Designing a minibinder against a Nocardia truncated hemoglobin

The target is a group I truncated hemoglobin from Nocardia thailandica, a member of a family of small heme-binding proteins.

Target sequence: MSSIYDRLGGHDTLHRLVTDHYRRLFTDPLLADYFSAANPNRLVEAQVRFLGQALGGPEVYAGEPLRAAHAGLSITRADFERVAAHLADALHAAGIPAATAGEVLDALAPLSGEIVEGD

Starting minibinder, 79 residues: MKYYIAFLEVDDERDREILRRNADKVREEFKEVFGDNVEMSVDGDVFLVFRLKAKNKKQASGIFFLIGQMIETFLRAHQ

Predicted starting complex, target first:
């Protein structure tokens, strides 16, 4: 197996993981408002596509970064770390080996640096 | 409900062309997830312009974060 996606168990495992992750986010009162405008089932489907692409390609995620220019609309670093902590818990609950879970979290960490402002 | 204006810079010319050609399809994906709370403008500039309808800044920030991921997904699927 060469990709993180394959080592996770493919689409069905990823779908269960994302579903559990967003269930945790929706029930966390410190985070829920970030996601409360989204239709939960449609959001899960969108996130499965996003993560599947991010984890199924080369270990280095190579797309051009998208940057907010006038946002003021960002997730705080503390809140992003809390989102990541829920993902780590969901990976553990899904039975994903710690090494693979670490790879998932490492693959997604650079994205936080491009979209987080202040607080 | 309040309105928030946000900008997403798309530096790559090919990515901008993909988004302009497929603007209606991208809007439909946003409608499936966010309903009528997201409007997107593709003006031929380096920026996508979004008008977000949200109850507060935290909700708007979450919408905008997710929009960025959805556009990246869309662009990769169309390369």
């Amino acid at each position: 197996m060469s990709s993180i996606y394959d080592r996770l168990g493919g689409h069905d495992t990823l779908h269960r993981l994302v579903t559990d992750h967003y269930r945790r986010l929706f029930t966390d009162p410190l985070l829920a408002d970030y996601f409360s405008a989204a239709n939960p089932n449609r959001l899960v489907e969108a996130q499965v596509r996003f993560l599947g692409q991010a984890l199924g390609g080369p270990e280095v995620y190579a797309g051009e970064p998208l940057r907010a220019a006038h946002a003021g609309l960002s997730i705080t670093r503390a809140d992003f770390e809390r989102v990541a902590a829920h993902l780590a818990d969901a990976l553990h609950a899904a039975g994903i080996p710690a090494a693979t879970a670490g790879e998932v979290l490492d693959a997604l960490a650079p994205l936080s640096g491009e979209i987080v402002e202040g607080d | 409900m309040k309105y928030y204006i946000a900008f997403l810079e798309v530096d790559d010319e090919r990515d901008r062309e993909i988004l302009r050609r497929n603007a209606d399809k991208v809007r439909e994906e946003f409608k499936e997830v966010f309903g009528d709370n997201v409007e997107m403008s593709v003006d031929g500039d380096v920026f996508l312009v979004f008008r977000l309808k949200a109850k507060n800044k935290k909700q708007a920030s979450g919408i905008f974060f997710l929009i960025g991921q959805m556009i990246e997904t869309f662009l990769r699927a169309h390369q």

The site combines a helical surface, including target D33, Y34, F35, R42, L43, Q47 and F50, with loops around target S36 to N39 and P65 to I75. Every structure and outcome here is computed, so any shift in binding is a prediction with no measurement behind it. Each step alters the current lead, initially the starting design, and is compared with it. The changed residues are always the binder's.

Step 1. What does E9Y do in the first strand? E9 lies against target R67 and hydrogen-bonds to it, backbone to backbone. Result: The design ranks worse. Tyrosine keeps these contacts, so the cost may come from removing a negative charge beside the arginine.

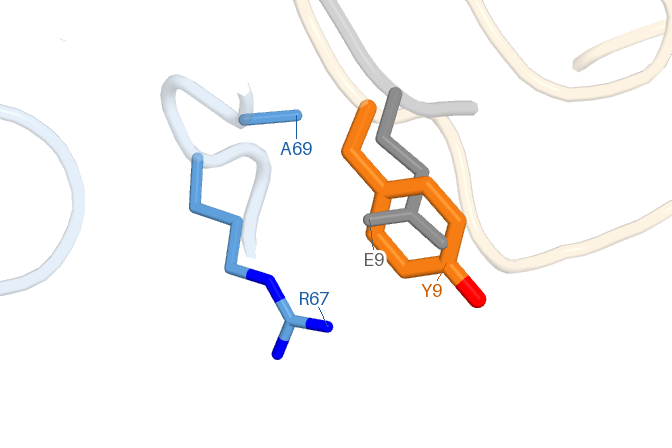
E9Y near target R67 and A69, with the old side chain gray, the new one orange and target residues blue. The close-ups each come from a single predicted structure, whose polar contacts are dashed; the text counts only contacts that most of the models share.

Step 2. What follows from F34A in the first helix? F34 rests on target A38. Result: Computed binding drops sharply, and the binder cannot be placed reliably. The large ring probably supports the interface, the binder's own fold, or both.

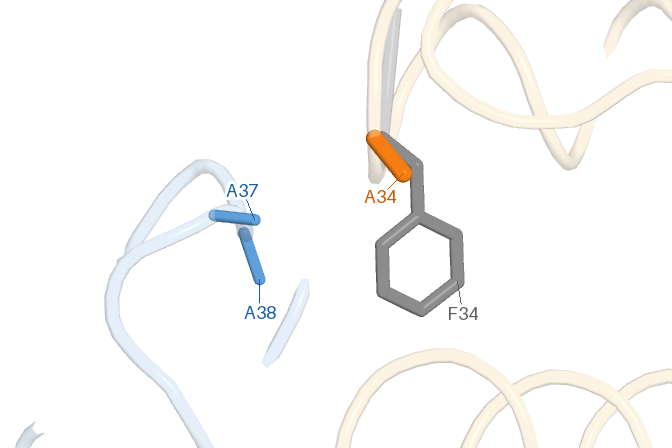
F34A with target A37 and A38.

Step 3. How do F64Y and Q69S fare together in the second helix? F64 touches target A68, A71 and L73, while Q69 hydrogen-bonds to target Q47 and leans on F50. Result: The rank is about level, and the lead stands. Y64 meets target A68, H70, L73 and I115; S69 keeps the hydrogen bond but leaves F50. Gains and losses may cancel.

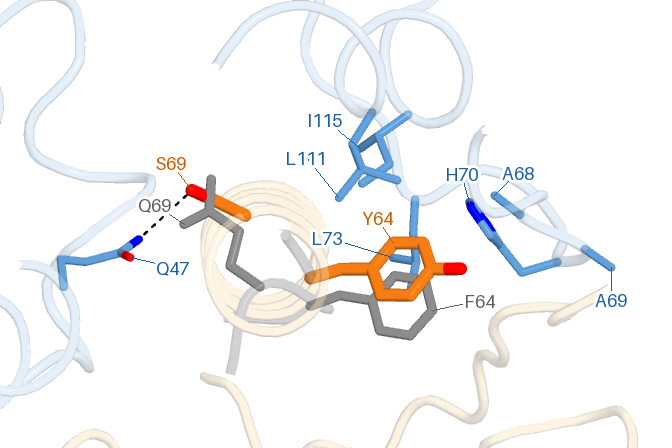
F64Y and Q69S among target Q47, A68, H70, L73 and I115.

Step 4. What about L66Y with Q69H? Binder L66 sits against target F35 and L43, and Q69 against target Q47 and F50. Result: The pair is far inferior by the score, with no dependable binding arrangement. The rings may crowd this surface, though neither change can be blamed separately.

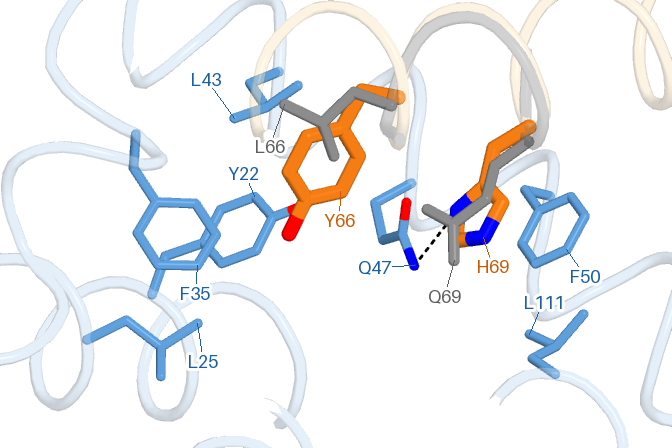
L66Y and Q69H near target F35, L43, Q47 and F50.

Step 5. How does K55E behave in the loop before the second helix? K55 forms a salt bridge with target D33. Result: The change is predicted to impair binding. Glutamate finds no stable partner, and an attraction to the aspartate has presumably become a repulsion.

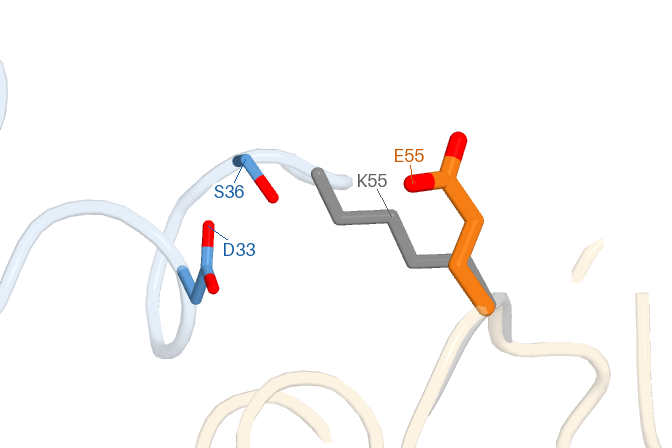
K55E beside target D33 and S36.

Step 6. What is the effect of M70L in the second helix? M70 only grazes target A46. Result: Computed binding goes down. Leucine settles against A46, and binder D11 and E29 gain contacts, but binder E72 approaches the like-charged target E114. That repulsion or leucine's branched shape may be responsible.

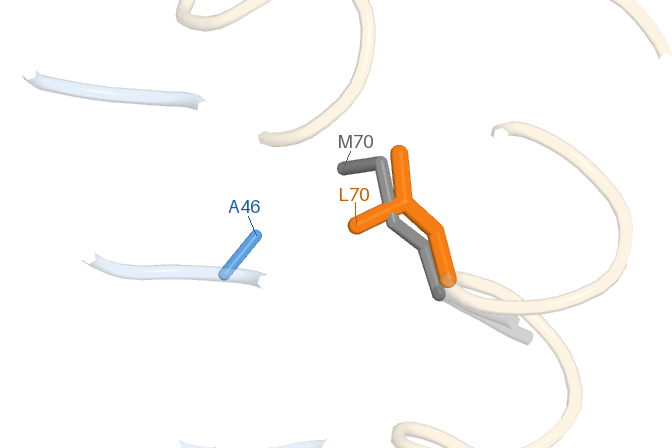
M70L facing target A46.

Step 7. What happens with K57E near the start of that helix? K57 hydrogen-bonds to the backbone of target G72 and touches L73. Result: The rank hardly moves, and the lead stands. Glutamate merely brushes these residues, suggesting that the lysine's contacts contribute little.

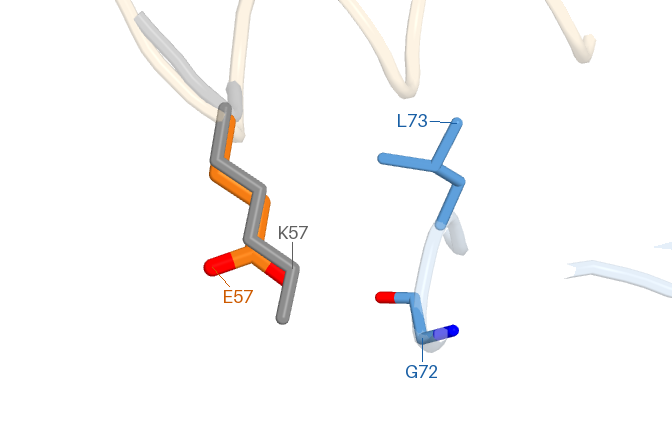
K57E with target G72 and L73.

Step 8. How does Y4F fare in the first strand? Y4 lies against target L73. Result: The design is superior by the score and becomes the current lead. Phenylalanine keeps the contact, and a ring without a hydroxyl plausibly suits the nonpolar leucine better.

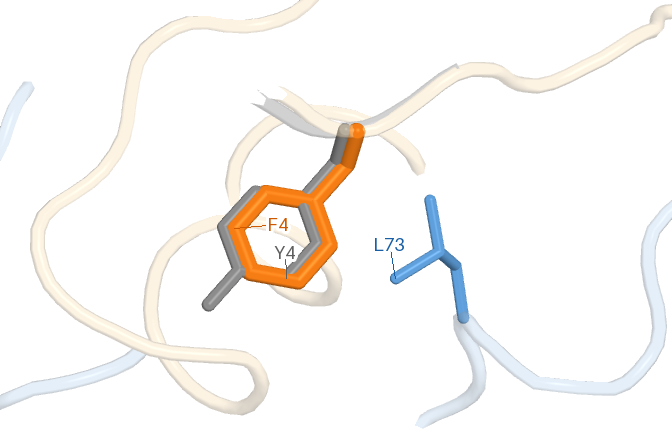
Y4F beside target L73.

Step 9. What does S61K do in the second helix? S61 nestles among target Y34, L73 and S74 and hydrogen-bonds to the S74 backbone. Result: Computed binding is about the same, and the change is not kept. Lysine has the same neighbors without the hydrogen bond, and binder F65 leaves target I115. The longer side chain may make up for these losses.

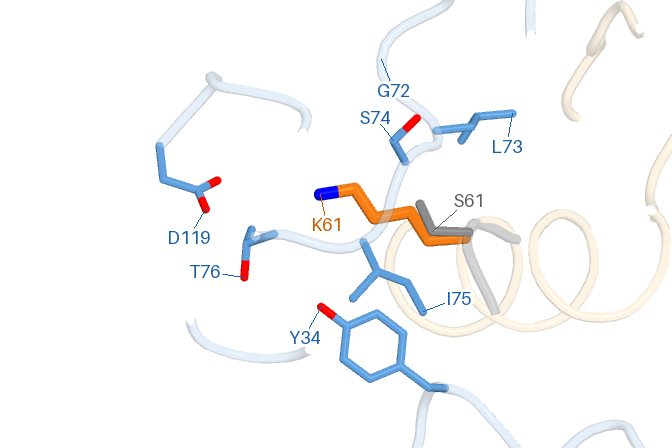
S61K among target Y34, L73 and S74.

Step 10. What comes of L66N? Binder L66 contacts target F35 and L43. Result: The design ranks about equally, so the lead stands. Asparagine touches only L43, while binder F34 gains target A37. Reaching F35 appears unnecessary.

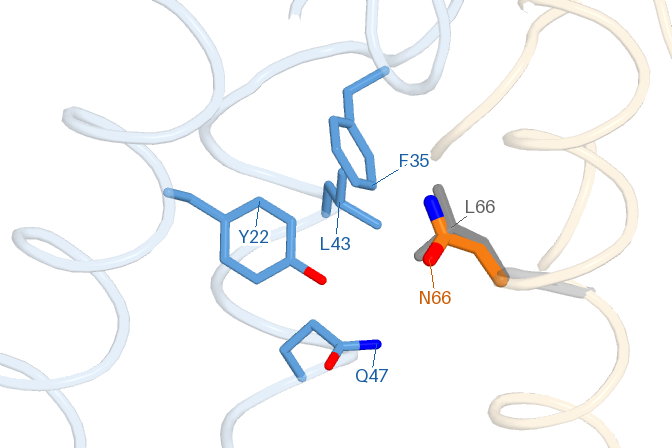
L66N near target F35 and L43.

Step 11. How do L8S and L66I perform together? L8, in the first strand, touches target L66; the binder's own L66 touches target F35 and L43. Result: The pair is predicted to improve binding, and both changes enter the current lead. S8 still meets target L66, I66 contacts only L43, and binder F34 gains target A37. This step alone cannot divide the credit.

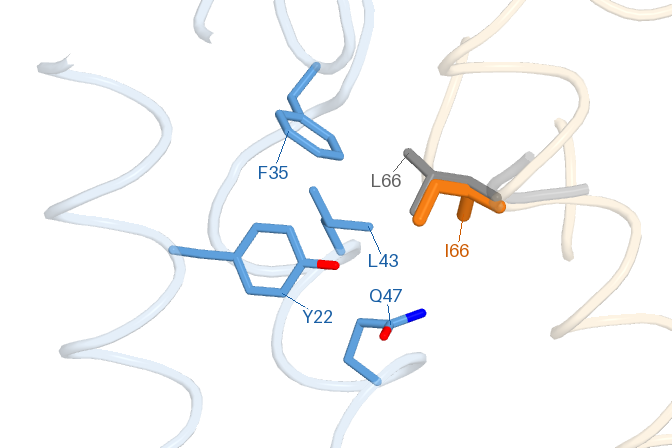
L66I near target F35 and L43.

Step 12. What if I66L restores leucine while S8 stays? I66 rests on target L43. Result: The design ranks worse, so isoleucine earns its place in this background. Leucine regains target F35, but binder I5 loses a backbone hydrogen bond to target H70 and F7 stops packing against target A69. Isoleucine's shape may let the strand seat better.

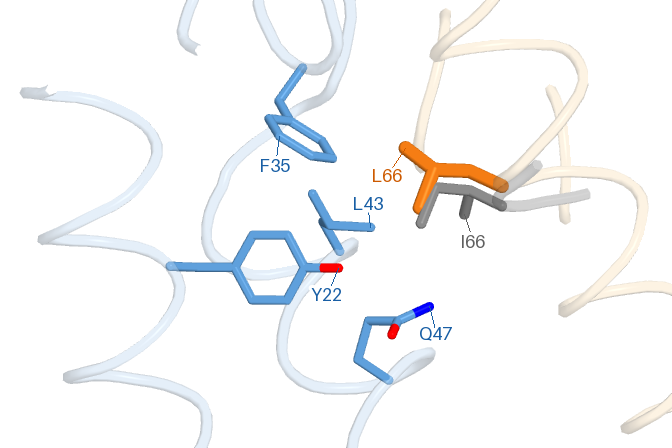
I66L near target F35 and L43.

Step 13. What is the effect of Q59E in the second helix? Q59 hydrogen-bonds to target S36 and lies against A37. Result: The change is predicted to impair binding severely. Glutamate retains these contacts and even adds a hydrogen bond to the A37 backbone, so contacts do not explain the loss. A negative charge near target D33 is a possible cause.

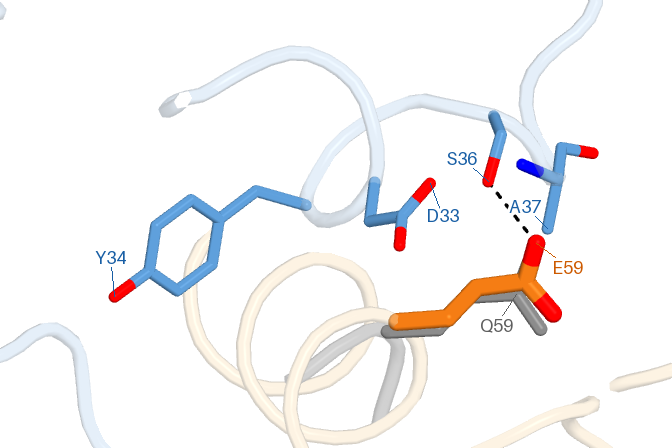
Q59E with target D33, S36 and A37.

Step 14. What does F7K do in the first strand? F7 pairs its backbone with target A69 and rests its ring there. Result: Computed binding goes up, making this the current lead. Lysine keeps only the backbone bond, while binder K57 bonds to the target G72 backbone and binder L75 meets target P65. The position seems to work through its main chain, with no need for a ring.

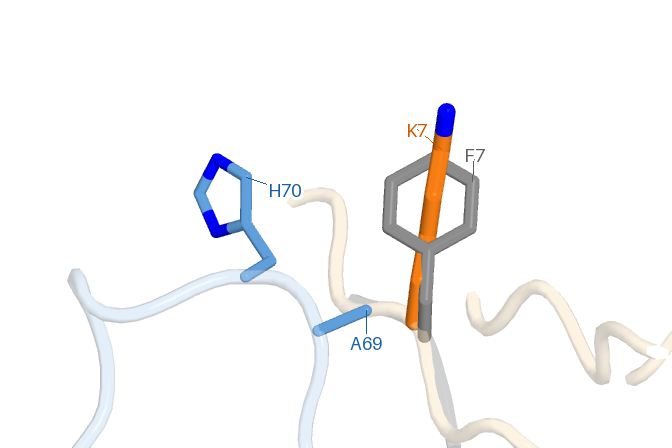
F7K beside target A69 and H70.

Step 15. How does E32R fare in the first helix? E32 lies along target R42. Result: The design is about even by the score, and the lead stands. Arginine keeps that contact despite nearing the positive target R49, so charge seems to matter little here.

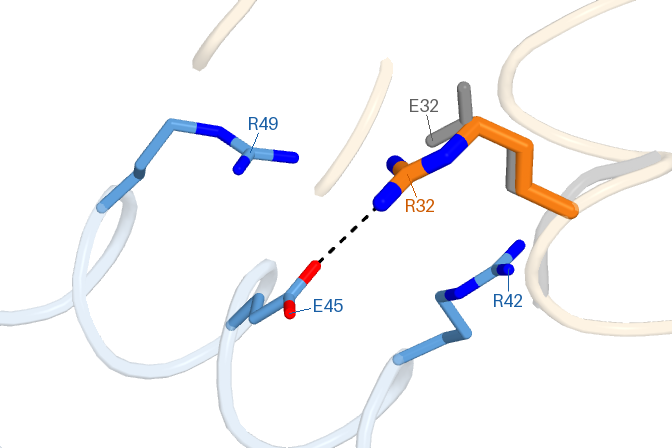
E32R near target R42, E45 and R49.

Step 16. What follows from I71V in the second helix? I71 touches target L66. Result: Predicted binding is essentially unchanged, and isoleucine stays. Valine still reaches the leucine, so the extra carbon appears dispensable.

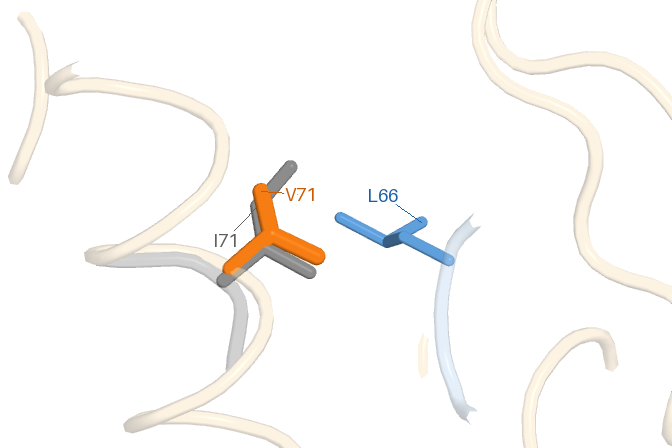
I71V against target L66.

Step 17. What about K55R? K55 is salt-bridged to target D33. Result: The rank stays about level, as the lead remains in place. Arginine preserves the bridge. Together with step 5, this suggests that positive charge matters more than which residue carries it.

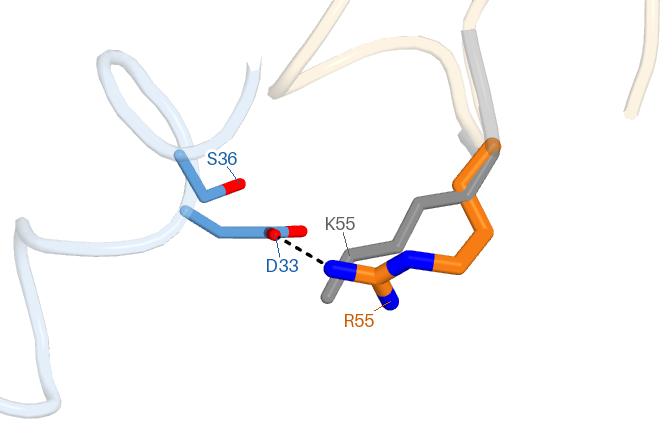
K55R beside target D33 and S36.

Step 18. How do V10I and V33I fare together? V10, in a loop, skims target P65 and L66. V33, in the first helix, contacts target A38, R42 and L43 and shares a backbone hydrogen bond with N39. Result: The pair is inferior by the score. I10 now presses on target L66, and I33 keeps the valine's contacts. Added bulk may fit poorly at either position.

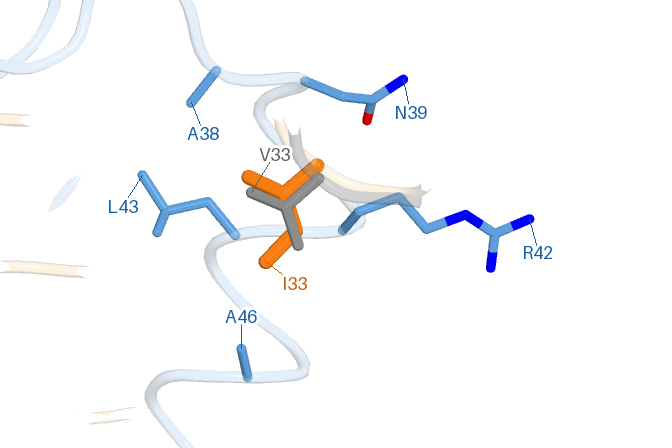
V33I among target A38, N39, R42 and L43.

Step 19. What does E9P do? In the current lead, E9 lies against target R67, with a backbone hydrogen bond and a salt bridge to it. Result: Computed binding goes down. Proline still touches R67 but has neither a backbone NH nor a charge, and losing those interactions likely explains the decline. Binder K57 and L75 also lose their links to target G72 and P65.

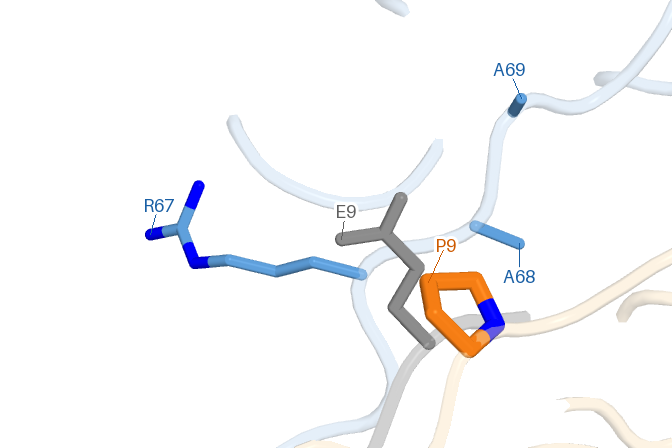
E9P with target R67, A68 and A69.

The best design is the lead from step 14, carrying Y4F, F7K, L8S and L66I. It ranks far better than the start, and its interface is predicted with confidence.

Final sequence: MKYFIAKSEVDDERDREILRRNADKVREEFKEVFGDNVEMSVDGDVFLVFRLKAKNKKQASGIFFIIGQMIETFLRAHQ

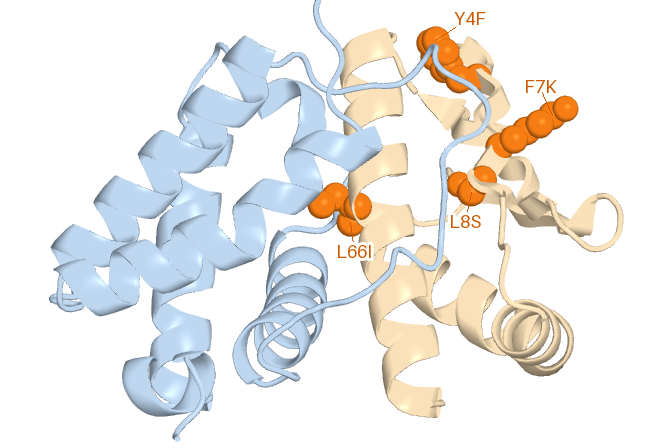
The final complex, with the target pale blue, the binder pale orange and side chains that differ from the start as orange spheres.

What the predictions favor

Along the target's P65 to I75 loop, the predictions favor a strand that pairs with the backbone of R67 and A69. That means glutamate at binder position 9, rather than tyrosine or proline, and lysine over phenylalanine at 7. Target L73 is best met by phenylalanine at binder position 4.

Near target D33, they favor lysine or arginine at binder position 55 and neutral glutamine at 59. Glutamate is to be avoided at both.

Around target A37, A38, L43 and A46, they favor a large ring at binder position 34, isoleucine at 66 and methionine over leucine at 70. The bulkier pairs L66Y with Q69H and V10I with V33I are disfavored. Binder positions 32, 57, 61 and 71 tolerate the substitutions tried, while K58, F65, T73 and R76 also line the modelled interface but remain untested.